Tuning a helical minibinder against a Corynebacterium DUF4259 protein

The target, a DUF4259 domain-containing protein from Corynebacterium, possibly one domain of it: MGFWDVGPFDNSAALELVEDLRAGRFSLDVFRFRCAGSAAPDADDAAVVIALNALLTRPEERPAGIGEAELAEIDTAFNRSWLRKQAREILDAEHSSLYAHWEATGEAEEWVRATRGLTRILR

The starting design, an 88-residue minibinder: SDEEEIERLLREDLGDEKAVEQFRLFLSAVYEVLEKEQEKDPELAKKKIRNFANTFIELLHHAAEQKGKEEAAKEIEAIVKEYVKKVQ

The site is a mostly helical stretch of the target from Asp29 to Ser38, together with Ala39 in a loop and Phe78 in another helix. At its centre, the target's Phe33 is surrounded by side chains from binder helices 2, 3 and 4. Nearby are the charged Asp29, Arg32 and Arg34, the hydrophobic Val30 and the small Ala36 and Gly37.

All structures here are computed, and each verdict on binding comes from scoring a predicted interface, with nothing measured. Every mutation is made in the binder and compared with the current lead, which at first is the starting design.

Mutant 1. p.Glu58Lys reverses the charge of a helix 3 residue that only grazes the target's Phe78. It is predicted to impair binding severely. The mutant has no dependable docked arrangement, so its contacts cannot be read. Such a light touch does not explain the result, but charges act at a distance, and a positive one may be unwelcome here.

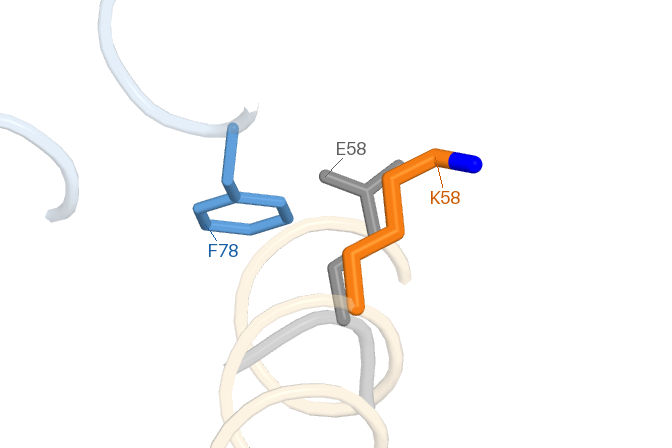
Binder mutation p.Glu58Lys near the target's Phe78, with the old side chain in gray, the new one in orange and target residues in blue, as in all the close-ups. Throughout, dashed lines are the polar contacts of just the one model drawn; the discussion ignores those that don't recur across predictions.

Mutant 2. p.Gln22Asn shortens an amide side chain in helix 2 that has no consistent contact with the target. The mutant is expected to be a weaker binder. Asn22 makes no lasting contact either, so the interface offers no explanation. Asparagine is a poorer helix former than glutamine, which may unsettle helix 2.

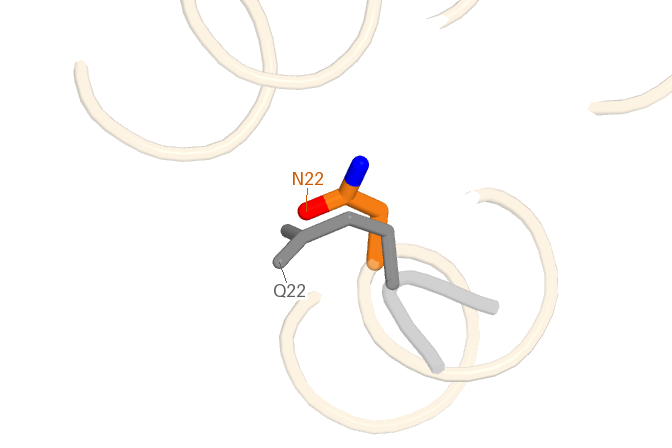
Binder mutation p.Gln22Asn, with no target residue close enough to draw.

Mutant 3. p.Glu58Asp keeps the negative charge but shortens the side chain that brushes the target's Phe78. Predicted affinity is essentially unchanged. Asp58 brushes Phe78 just as lightly. Set beside the lysine mutant, this suggests that charge matters more than length at this position.

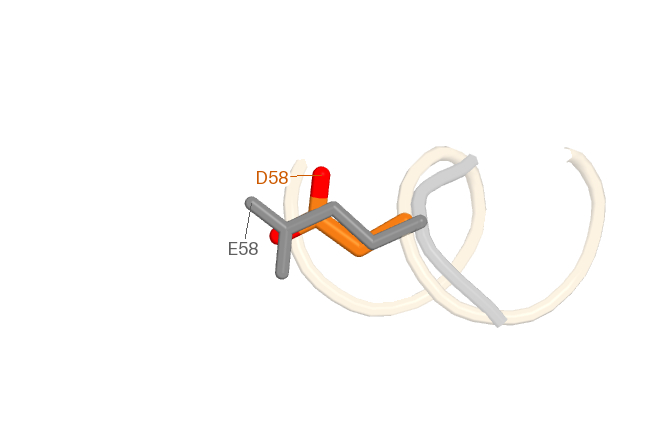
Binder mutation p.Glu58Asp, shown without target residues because none is close enough.

Mutant 4. p.His62Val replaces a helix 3 ring that rests against the target's Phe78 with a short, branched side chain. The calculation strongly disfavors it and cannot place the binder reliably. Valine probably lacks the reach and flat face that let histidine cover an aromatic neighbour.

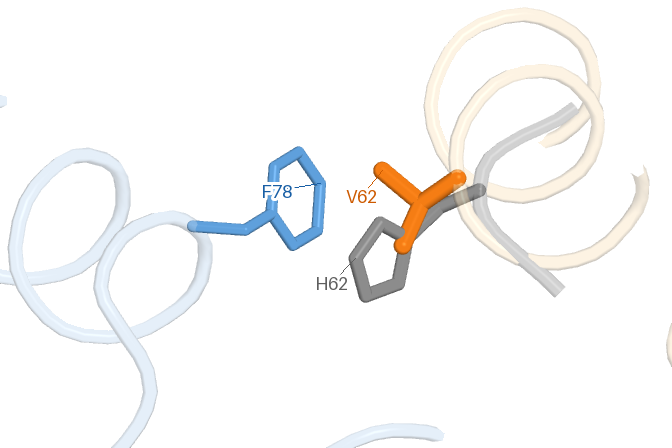
Binder mutation p.His62Val beside the target's Phe78.

Mutant 5. p.Thr55Glu puts an acid in the middle of helix 3, where threonine lies against the target's Arg32 and Phe33. This mutant comes out far behind in the prediction, and no trustworthy complex emerges. Although an acid could pair with arginine, the position is probably too enclosed for a longer side chain whose charge needs water.

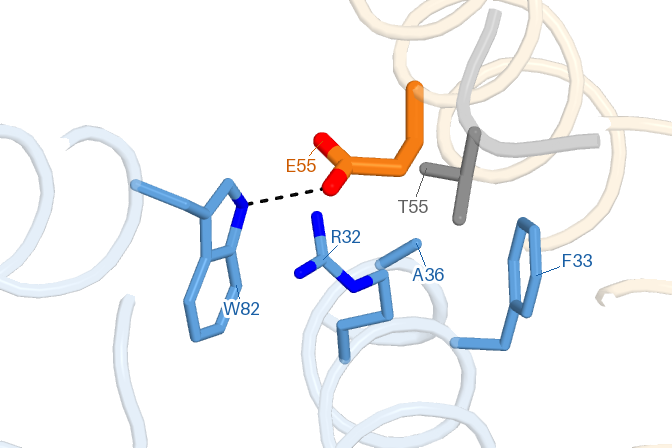
Binder mutation p.Thr55Glu among the target's Arg32, Phe33, Ala36 and Trp82.

Mutant 6. p.Leu44Phe enlarges the helix 3 residue that meets the target's loop residue Ala39. The change is expected to reduce affinity. Phe44 still sits against Ala39, so the contacts leave the loss unexplained. Alanine may simply offer too little surface to reward a bulkier, stiffer partner.

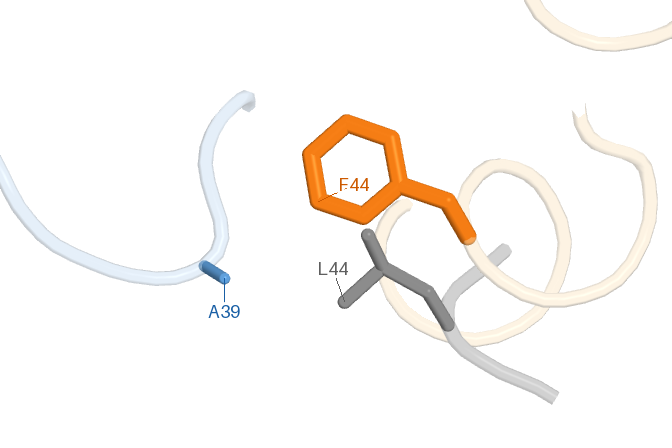
Binder mutation p.Leu44Phe next to the target's Ala39.

Mutant 7. p.Tyr83Val removes a large helix 4 ring that lies across the target's Phe33 and Arg34. A much weaker binder is expected, and its placement on the target is uncertain. Valine is probably too short to span these residues, leaving one flank of Phe33 uncovered.

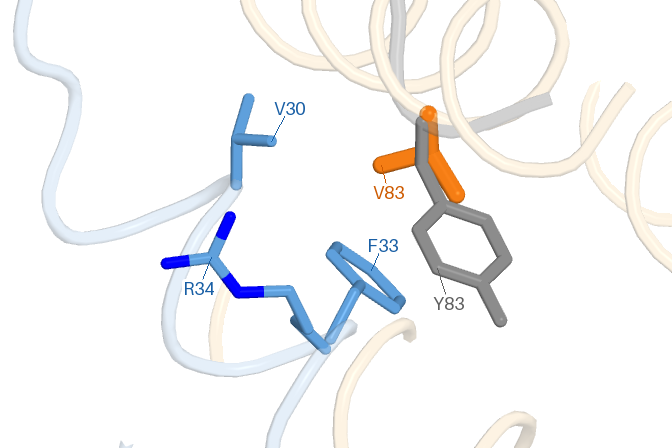
Binder mutation p.Tyr83Val with the target's Val30, Phe33 and Arg34.

Mutant 8. p.Ile79Met exchanges one hydrophobic side chain for another in helix 4, where isoleucine nestles against the target's Asp29, Val30 and Phe33. It is predicted to impair binding greatly, with no convincing bound structure. Hydrophobicity alone seems insufficient: compact, branched isoleucine may fill a space that long, flexible methionine fits poorly.

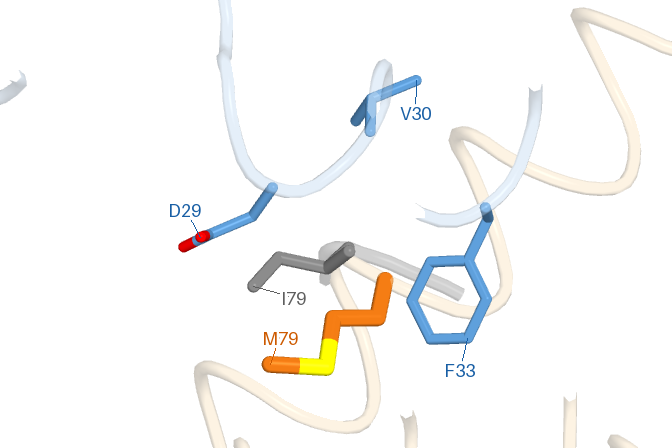
Binder mutation p.Ile79Met, overlaid on the starting design's pose, with the target's Asp29, Val30 and Phe33.

Mutant 9. p.Phe52Leu trades a ring for a smaller aliphatic side chain in helix 3, facing the target's Phe33, Ala36 and Gly37. This is expected to enhance affinity, and the mutant becomes the current lead. Leu52 keeps the same partners, so any gain presumably lies in the fit. Alanine and glycine leave the target's backbone exposed, and leucine may let the helices settle together more comfortably.

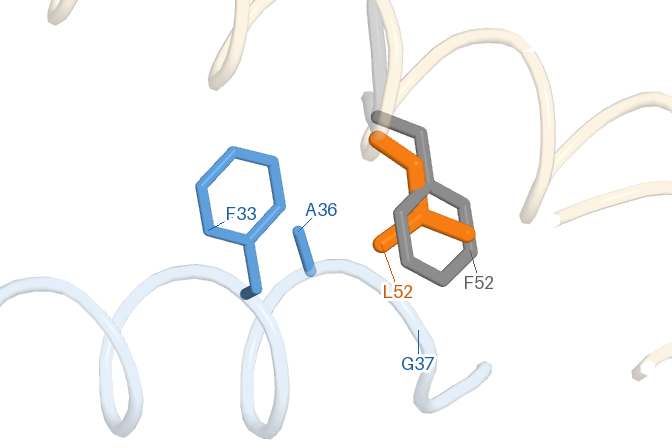
Binder mutation p.Phe52Leu facing the target's Phe33, Ala36 and Gly37.

Mutant 10. p.Asn51Asp adds a negative charge with almost no change of shape to a helix 3 residue touching the target's Ala36. It falls far behind the current lead in the prediction, and the docking becomes unreliable. Aspartate cannot donate hydrogen bonds as the amide can, and alanine offers nothing to offset a partly buried charge. Either could account for the result.

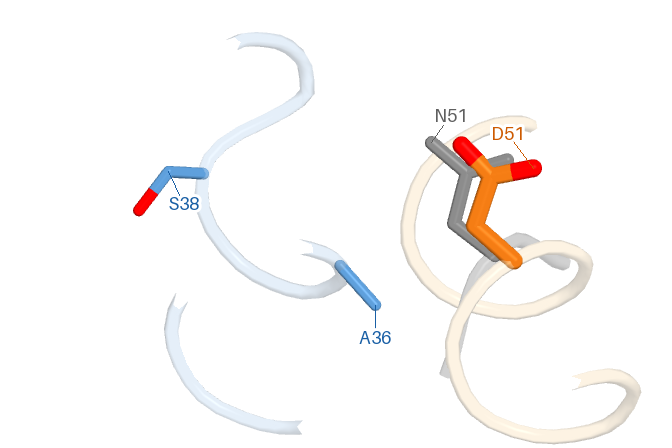
Binder mutation p.Asn51Asp near the target's Ala36 and Ser38.

Mutant 11. p.Lys86Glu reverses a charge near the end of helix 4, where lysine just reaches the target's Arg25 and Val30. The calculation favors it, so it joins p.Phe52Leu in the current lead. Glu86 retains only a faint touch on Val30 and forms no salt bridge. A plausible reason for the gain is relief of repulsion between the lysine and Arg25.

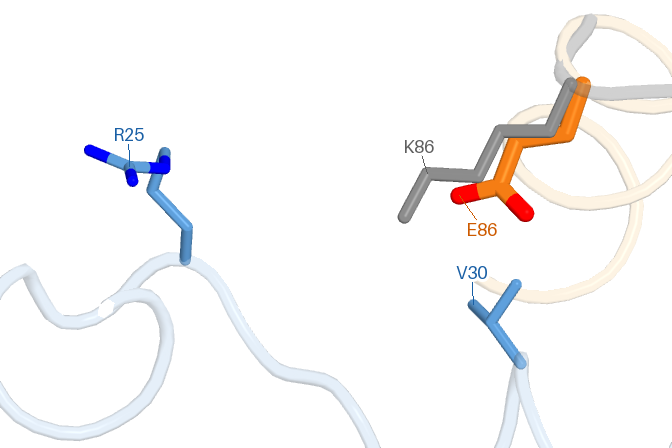
Binder mutation p.Lys86Glu near the target's Arg25 and Val30.

Mutant 12. p.Glu39Pro alters a helix 2 residue with no persistent target contact. The mutant is expected to be a weaker binder. Pro39 also stays clear of the target, but the binder's Lys48 loses its contact with the target's Ala39. Proline lacks the backbone NH that a helix needs, so a local distortion may shift the neighbouring start of helix 3.

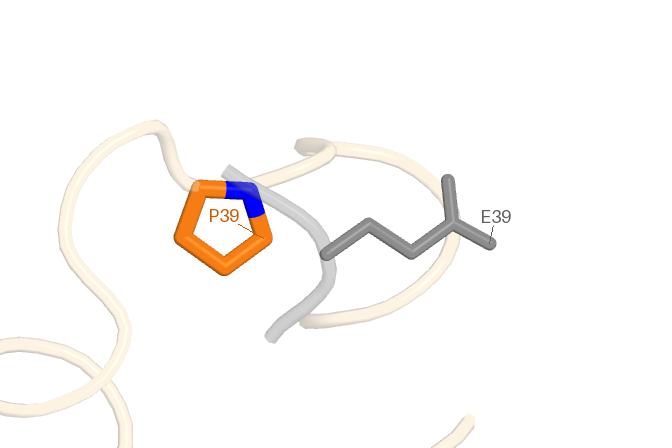
Binder mutation p.Glu39Pro, with the earlier binder overlaid on the mutant's pose and no target residue near enough to draw.

Mutant 13. p.Glu58Asp is now tested in the current lead, where Glu58 forms a salt bridge with the target's Arg32. The prediction puts the two about level, and the lead keeps its glutamate. Asp58 makes the same salt bridge, probably because the long, flexible arginine can meet either acid.

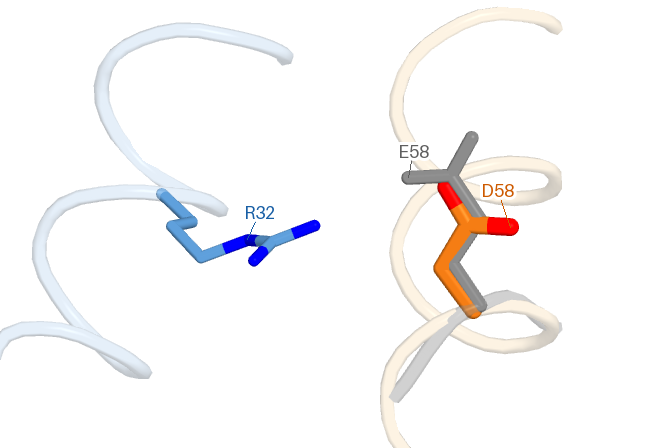
Binder mutation p.Glu58Asp opposite the target's Arg32.

Mutant 14. p.Tyr83Phe removes only the hydroxyl from the ring that contacts the target's Phe33 and Arg34. This is predicted to impair binding. Phe83 holds on to Phe33 but loses Arg34, and the binder's Lys48 slips off the target's Ala39. Taken with the larger loss predicted for valine, this suggests that the ring does much of the work while the hydroxyl extends its reach to Arg34.

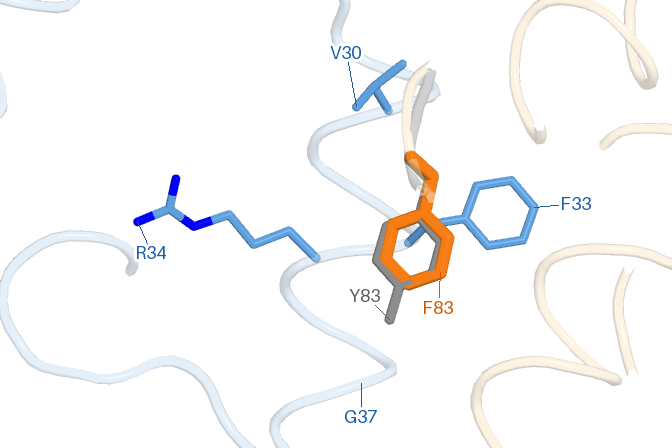
Binder mutation p.Tyr83Phe with the target's Val30, Phe33, Arg34 and Gly37.

Mutant 15. p.Phe56Leu shrinks a helix 3 side chain that presses against the target's Phe33. It is expected to reduce affinity sharply. Leu56 still contacts Phe33, but the binder's Ile76, which also touches that ring in the current lead, no longer does. Phe56 may therefore shape the pocket as well as line it. The same substitution is favored at position 52, so its effect depends on the surroundings.

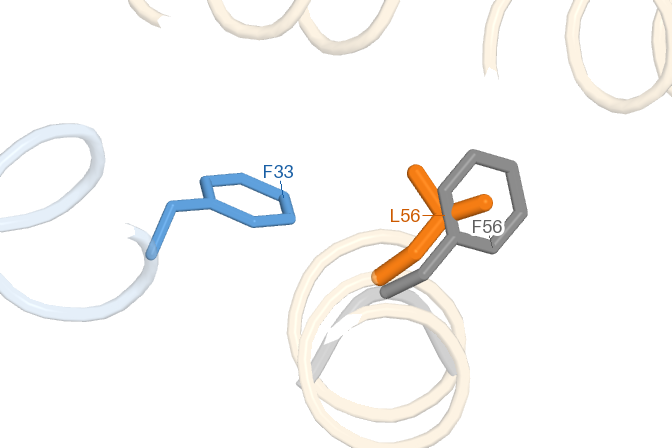
Binder mutation p.Phe56Leu against the target's Phe33.

Mutant 16. p.Glu58Lys, this time in the current lead, places a positive charge where glutamate pairs with the target's Arg32. The mutant comes out behind in the prediction. The salt bridge is gone, Lys58 merely skims the target's Phe78, and the binder's Ile76 parts from the target's Phe33. Repulsion from Arg32 would fit both lysine mutants, as well as the tolerance of aspartate.

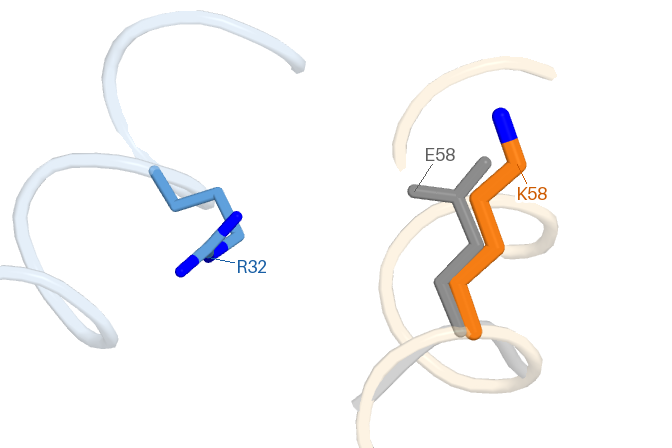
Binder mutation p.Glu58Lys alongside the target's Arg32.

Mutant 17. p.Phe56Thr substitutes a small, polar side chain for the ring that abuts the target's Phe33. It is heavily disfavored by the calculation. Thr56 hardly reaches Phe33, and the binder's Ile76 again loses contact with it. Like leucine, threonine seems unable to supply the bulk and aromatic surface this pocket needs.

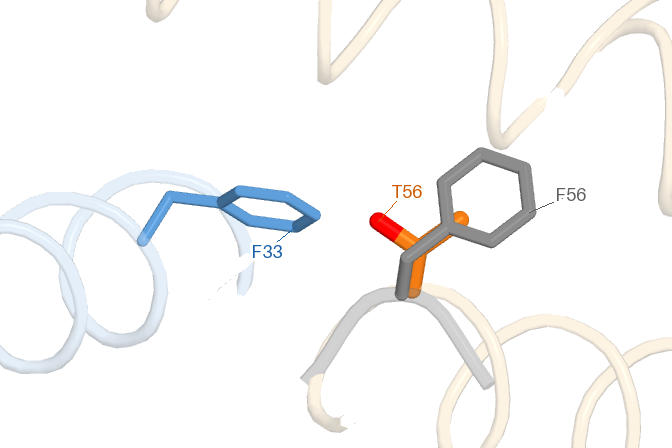
Binder mutation p.Phe56Thr near the target's Phe33.

The best design overall carries p.Phe52Leu + p.Lys86Glu. It is expected to be a much stronger binder than the starting design, and its interface is predicted with confidence.

Its sequence: SDEEEIERLLREDLGDEKAVEQFRLFLSAVYEVLEKEQEKDPELAKKKIRNLANTFIELLHHAAEQKGKEEAAKEIEAIVKEYVKEVQ

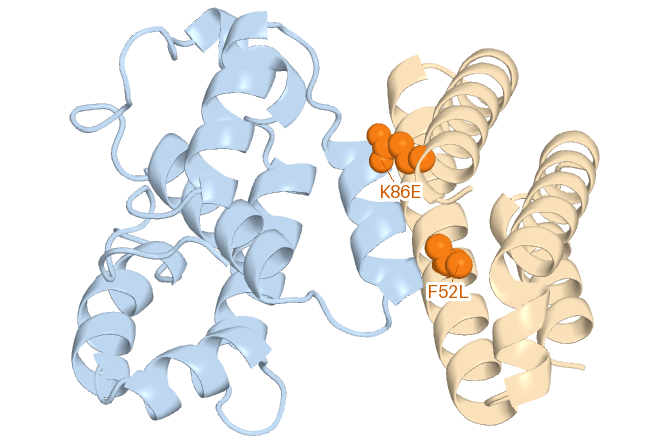
The final complex, with the target in pale blue, the binder in pale orange and the side chains that differ from the start as orange spheres.

For this target, the predictions favor a closely fitted, largely hydrophobic pocket around its Phe33. On the binder, they prefer phenylalanine at 56, the smaller leucine at 52, compact threonine at 55, branched isoleucine at 79, and tyrosine at 83, which also reaches the target's Arg34. The binder's Phe26, Leu59 and Ile76 complete the pocket, though no mutant tests them.

Around the rim, the predictions favor histidine at binder position 62 against the target's Phe78, neutral asparagine at 51 against Ala36, either acid at 58 opposite Arg32, and glutamate over lysine at 86 near Arg25. They argue against acids at binder positions 51 and 55, lysine at 58, smaller side chains at 56, 62 and 83, methionine at 79 and extra bulk at 44. Even away from the interface, they disfavor poor helix formers such as asparagine at 22 and proline at 39.